Q: A methionine sits on one of the target's helices, with an aspartate beside it and a lysine a turn away. This is the site in AhpD, an alkyl hydroperoxide reductase from Streptomyces, facing an 86-residue minibinder.

The target reads: MPADLSARTADAVALLKESPETLNGFLKLSEIFESTTLDPHSRETVILTVAARNQCHLCVDMHEAKMAALGPAPDPERLDAVRTFTLQVLAASGAVGDADLAAFEKAGYTRRNALEVVLGIGTYTVSTFANRLTRAA

The starting binder reads: NKMSKKELKRRLKEILEEMGPPFGNHMLLELKAVKGQIEPDNIDELLDLFSEEELEEAVAAAEQFLRGVKAHRAAKAKRKKKKKKQ

How do they meet?

A: Mainly through binder helices 2 and 4. The binder's P22, F23, H26 and F65 gather around that methionine, target M62, while its E30 and K76 pair with target K66 and D61. Every structure here, and every gain, loss or tie, is computed rather than measured. Each step is compared with the template, the best design up to that point.

Q: Is the binder swap P40I harmful or helpful?

A: Helpful, the prediction says. Neither proline nor isoleucine at this loop position makes steady contact with the target, and binder F65 loses its packing on target M62. The contacts don't explain the gain. I40 joins the template.

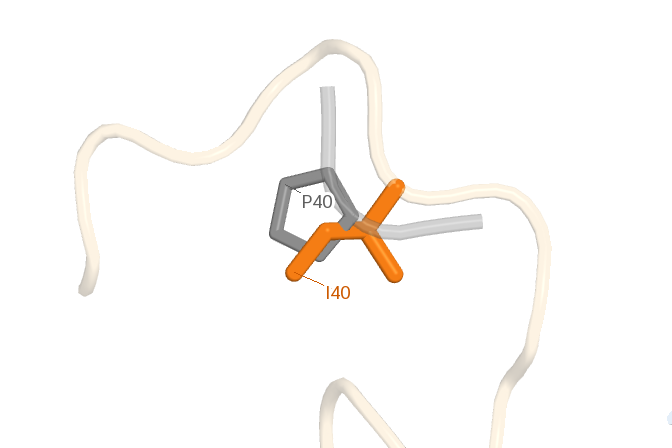
P40I, with no target residue near enough to draw; close-ups show the old side chain in gray, the new in orange and target residues in blue. Here and below, any dashes link polar atoms that lie close in one sampled model; a bond that most other predictions lack is treated as absent in the text.

Q: What does E30K do to complex formation?

A: Complex formation is predicted to be favoured. Reversing the charge on helix 2 trades a salt bridge with target K66 for one with target E34, while binder H72 loses its hydrogen bond to target E64. The new pairing may be better placed than the old. K30 is carried forward.

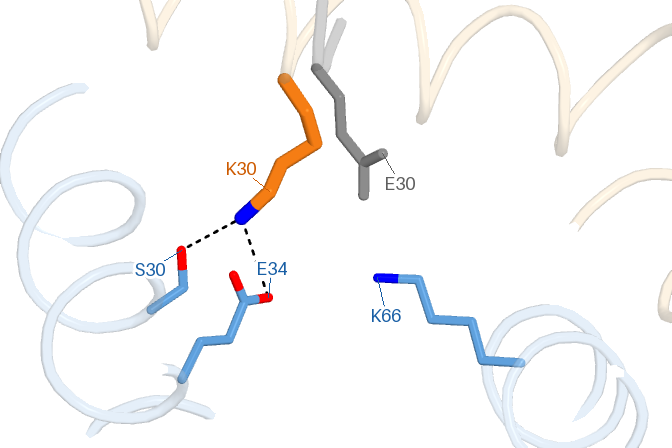
E30K with target S30, E34 and K66.

Q: Do F23Y and H26F together enhance binding?

A: No, predicted binding is about the same. On helix 2, Y23 keeps the packing on target M62 and A65 and adds packing and a hydrogen bond to target D61, which binder H72 also gains a bond to. F26 still lies against target M62 but loses histidine's packing and hydrogen bond to target K66. Gains and losses may cancel, and the template stays.

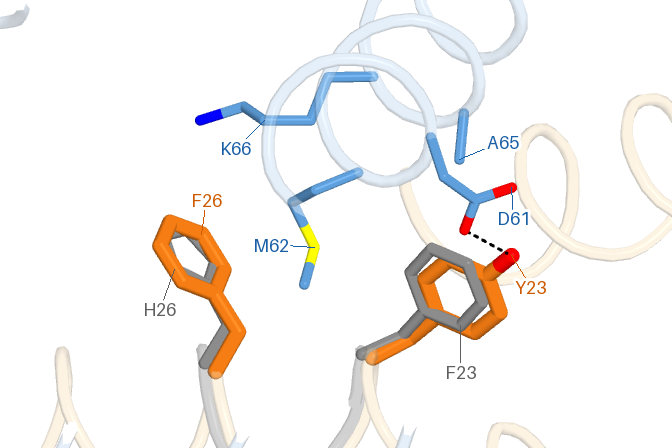
F23Y and H26F with target D61, M62, A65 and K66.

Q: How does G68D affect the thermodynamic favourability of binding?

A: It drops sharply in the prediction. Binder G68, on helix 4, just grazes target A65, A68 and A69, and with aspartate there is no reliable placement of the binder. Glycine probably lets the helices approach closely, leaving little room for a side chain, particularly a charged one facing alanines.

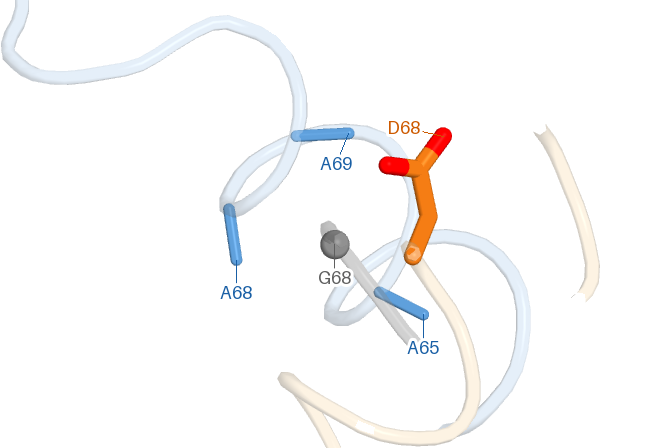
G68D with target A65, A68 and A69.

Q: With K30L and V69A, does the binder become less sticky?

A: Yes, it is predicted to be far less sticky. Leucine cannot make binder K30's salt bridge to target E34, and alanine shortens a helix 4 side chain that only brushed target A65. The model settles on no convincing arrangement, and the blame can't be divided between the swaps.

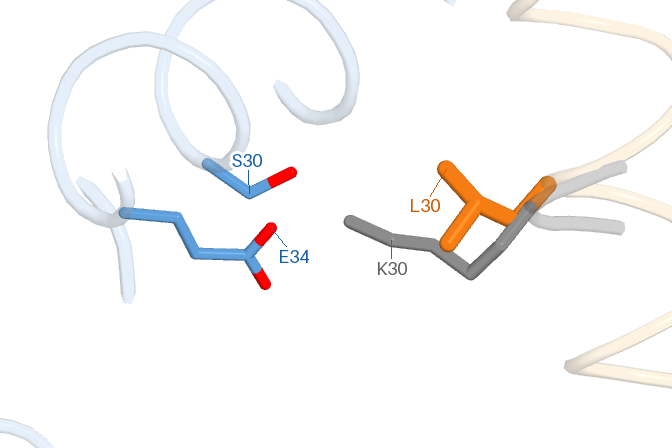
K30L, laid onto the template's pose, with target S30 and E34.

Q: Is P22S with F65L harmful or helpful?

A: Very harmful, by the prediction. Binder P22 rests on target L58 and M62, which serine hardly reaches. Binder F65 covers target A65 and K66, whereas leucine keeps only K66. Both helices lose nonpolar contact, a likely cause, though neither swap is isolated.

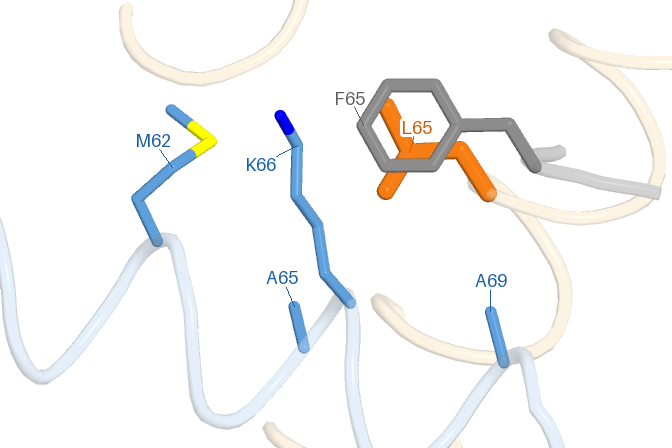
F65L with target M62, A65, K66 and A69.

Q: Predict the effect of L29I and G68E on complex formation.

A: It is predicted to be strongly disfavoured, with no trustworthy docked structure. Binder L29 packs against target L27, and isoleucine branches closer to the backbone, which could disturb that fit. Glutamate again brings bulk and charge to the target's alanines. The G68D result makes it a suspect, but L29I may contribute.

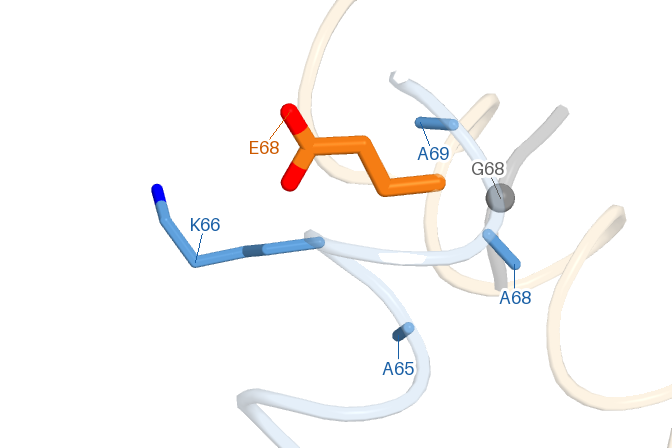
G68E with target A65, K66, A68 and A69.

Q: Does H26Y enhance binding?

A: No, computed binding is essentially unaltered. Like histidine, tyrosine packs against target M62 and K66 and hydrogen-bonds to K66. One polar ring appears to stand in for another, and the template keeps H26.

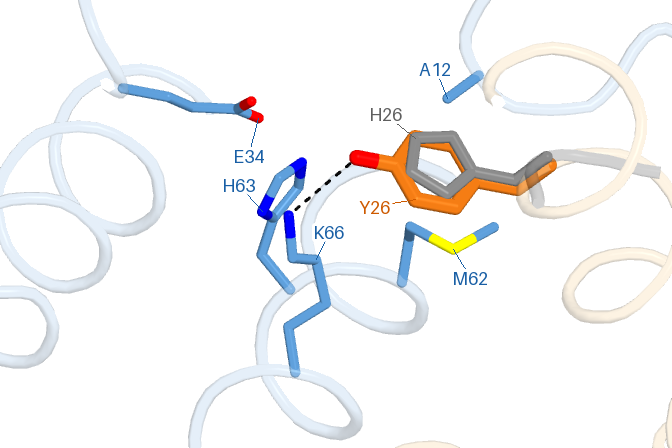
H26Y with target A12, E34, M62, H63 and K66.

Q: What happens to the favourability of binding with F65Y?

A: It is predicted to fall a long way. Tyrosine keeps the packing on target A65 and K66 and even adds a hydrogen bond to the backbone of target M62. But binder H26 loses both its packing and its bond to target K66. The hydroxyl may crowd its neighbours, so an added hydrogen bond can cost more than it earns.

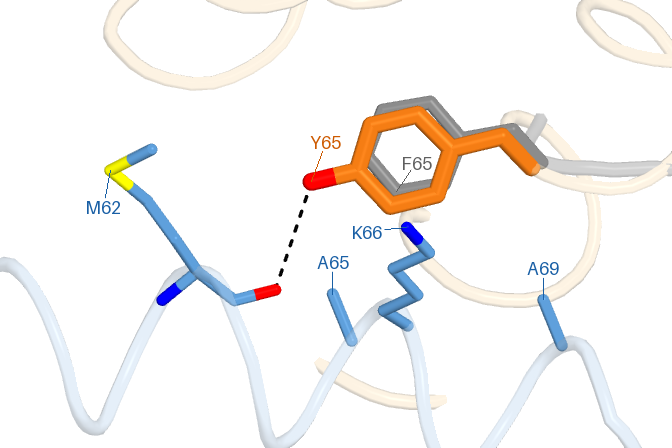
F65Y with target M62, A65, K66 and A69.

Q: Does N42D make the binder less sticky?

A: No, it is modelled as about equally sticky. Neither side chain at this loop position holds any contact with the target, so the new charge presumably matters little. The template is unchanged.

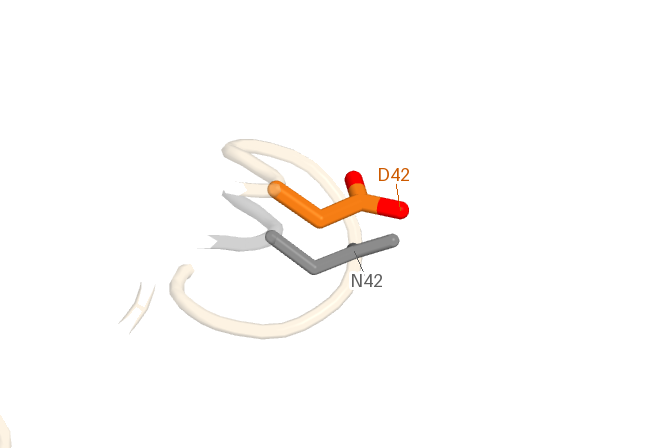
N42D, with no target residue near enough to draw.

Q: Are P21E and L29G, taken together, harmful or helpful?

A: The prediction is very harmful. Binder P21, in the loop before helix 2, packs on target D4, while glutamate only skims target R8. Glycine gives up L29's hold on target L27 and merely grazes target V13. The binder shifts, its A33 meeting target L23 while its H26 and K30 lose target K66 and E34. Either swap could start the slide, though glycine both removes a hydrophobic contact and tends to loosen helices.

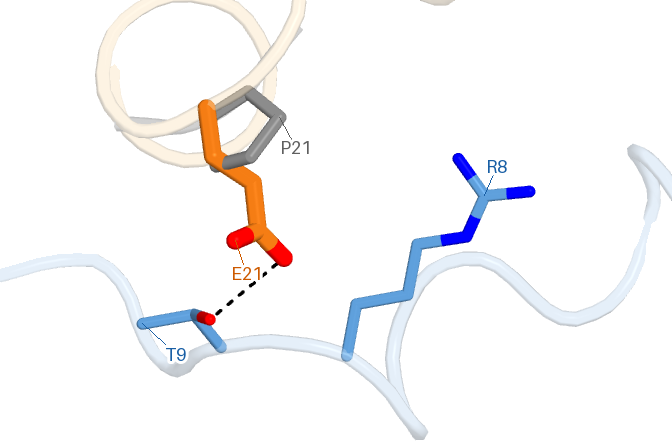
P21E with target R8 and T9, the old binder laid onto the new pose.

Q: What is expected of complex formation with L28I?

A: It is predicted to be largely unaffected. Binder position 28 is on helix 2, but unlike its neighbour L29 it has no lasting target contact with either side chain. L28 stays.

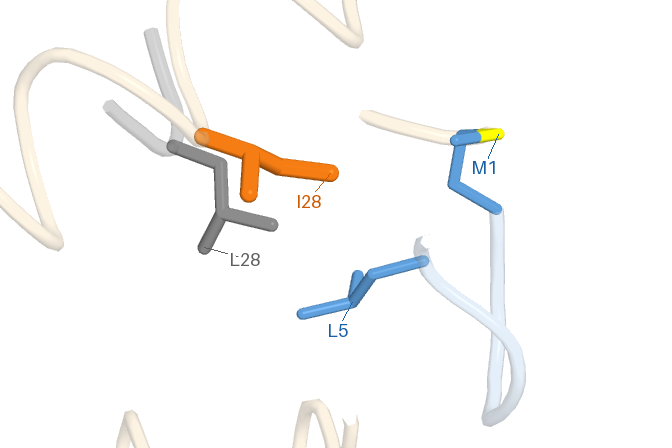
L28I with target M1 and L5.

Q: Does H26F with G68V enhance binding?

A: No, it greatly reduces predicted binding, and no dependable pose emerges. Phenylalanine cannot make binder H26's hydrogen bond to target K66, but it was tolerated alongside F23Y. Suspicion therefore leans toward valine, which faces the target's alanines. It is uncharged, so bulk alone may be enough to cause trouble at binder position 68.

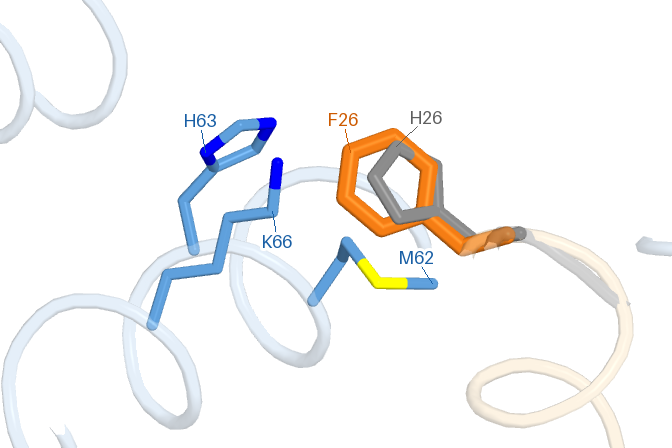
H26F, laid onto the template's pose, with target M62, H63 and K66.

Q: How does H26M affect the favourability of binding?

A: It goes down in the model. Methionine keeps target M62 but lets go of K66, and the binder moves. Its P22, L29 and A33 pick up target L5, V13 and L23, while its P22 leaves target M62, K30 leaves target E34 and Q64 loses a bond to the backbone of target A69. Since tyrosine was tolerated here, as was phenylalanine in one pairing, a flat ring may matter more than the hydrogen bond.

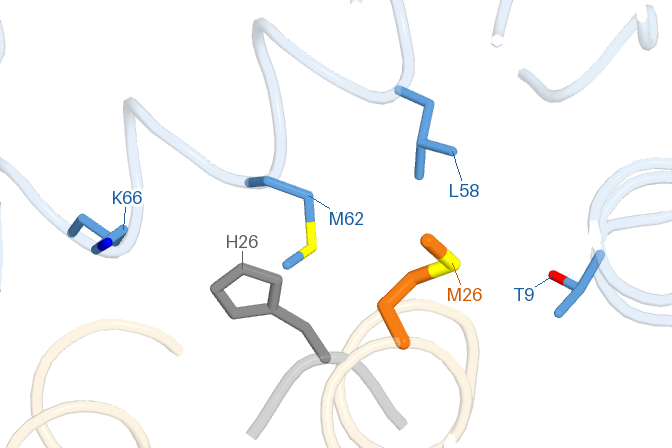
H26M with target T9, L58, M62 and K66.

Q: With P22Y and H72Y, is the binder less sticky?

A: No, its predicted stickiness is much the same. Y22 keeps the packing on target L58 and M62 and adds a hydrogen bond to the L58 backbone. On helix 4, Y72 still covers target D61, E64 and A65, bonding to the D61 side chain instead of its backbone. Binder F65 also regains target M62. Both rings seem to fit without net benefit, so neither is kept.

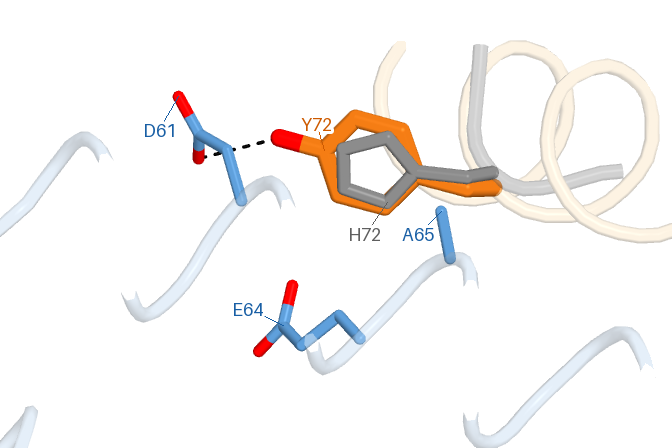
H72Y with target D61, E64 and A65.

Q: Is F23Y with A33H harmful or helpful?

A: Helpful, according to the model. Y23 again adds packing and a hydrogen bond to target D61, and binder H72 gains a bond there too. Farther along helix 2, A33 touched only target L27, whereas histidine also packs on target K28 and hydrogen-bonds to target E31. Binder H26 loses its packing on target K66. Polar rings plausibly suit these mixed greasy and charged patches, though the credit can't be split. Both swaps enter the template.

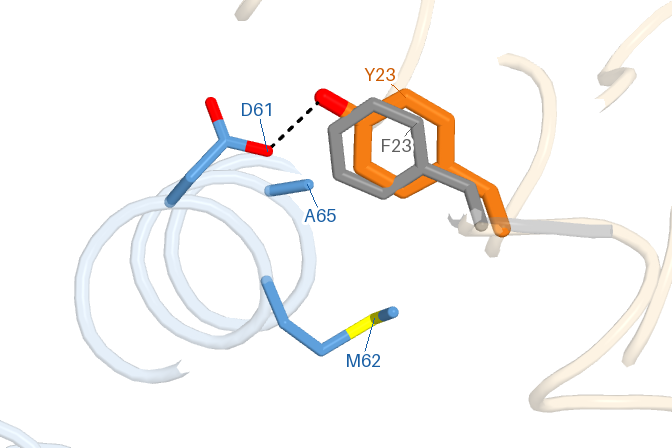
F23Y with target D61, M62 and A65.

Q: Predict the effect of Y23F and K32M on complex formation.

A: It is predicted to be disfavoured. Phenylalanine keeps target M62 and A65 but loses D61, and binder H72 loses its bond to that residue's backbone, although binder I38 gains target L23. Position 32, on helix 2, has no steady target contact either way. That points to the missing hydroxyl, without clearing K32M. The template stands.

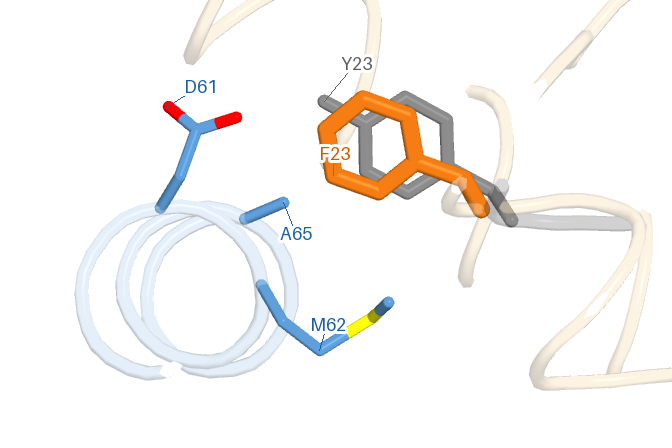
Y23F with target D61, M62 and A65.

Q: Do K2N and G24A enhance binding?

A: No, predicted binding barely changes. Binder position 2 is in a loop and position 24 on helix 2, and neither engages the target before or after. Unlike G68, this glycine appears to have room for a side chain. Neither swap is kept.

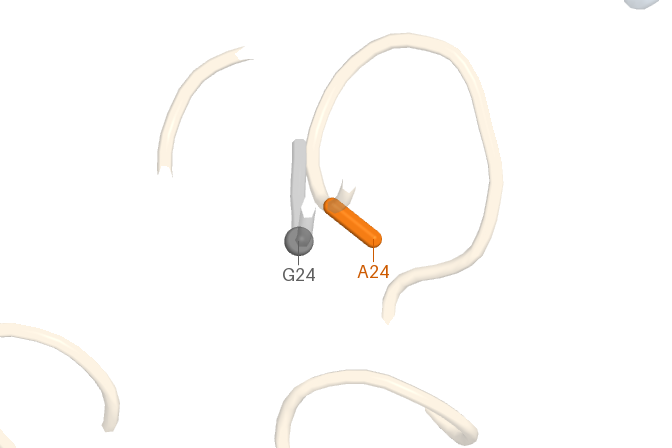
G24A, with no target residue near enough to draw.

Q: Which design comes out best overall?

A: The one carrying P40I, E30K, F23Y and A33H. It is predicted to bind far better than the start, with a confidently modelled interface.

Its sequence is: NKMSKKELKRRLKEILEEMGPPYGNHMLLKLKHVKGQIEIDNIDELLDLFSEEELEEAVAAAEQFLRGVKAHRAAKAKRKKKKKKQ

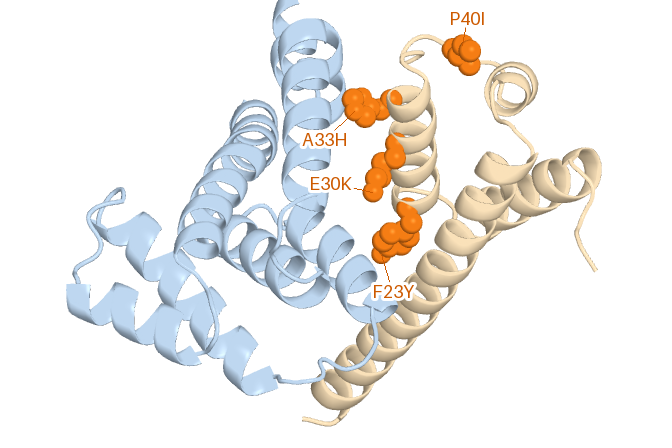
The final complex, with the target pale blue, the binder pale orange and side chains that differ from the start as orange spheres.

Q: So what does this target want from a binder?

A: The predictions favour a snug cover over target L58, M62 and A65, edged with polar partners. On binder helix 2, that means proline or possibly tyrosine at 22, tyrosine at 23 to reach target D61, a ring at 26 and leucine at 29 against target L27. Lysine at 30 pairs with target E34, despite lying near the like charge of target K66, and histidine at 33 reaches target E31. Away from the interface, I40 is favoured for reasons unclear.

On helix 4, they favour phenylalanine at 65 and glycine at 68. Binder Q64 bonds to the backbone of target A69, and binder H72 and K76 engage target D61, though those roles are little explored. They argue against bulk or charge at 68, a hydroxyl on the ring at 65 and methionine at 26. Less certainly, since these swaps came in pairs, they warn against trimming nonpolar contact at 22, 29 and 65 or giving up the charge at 30.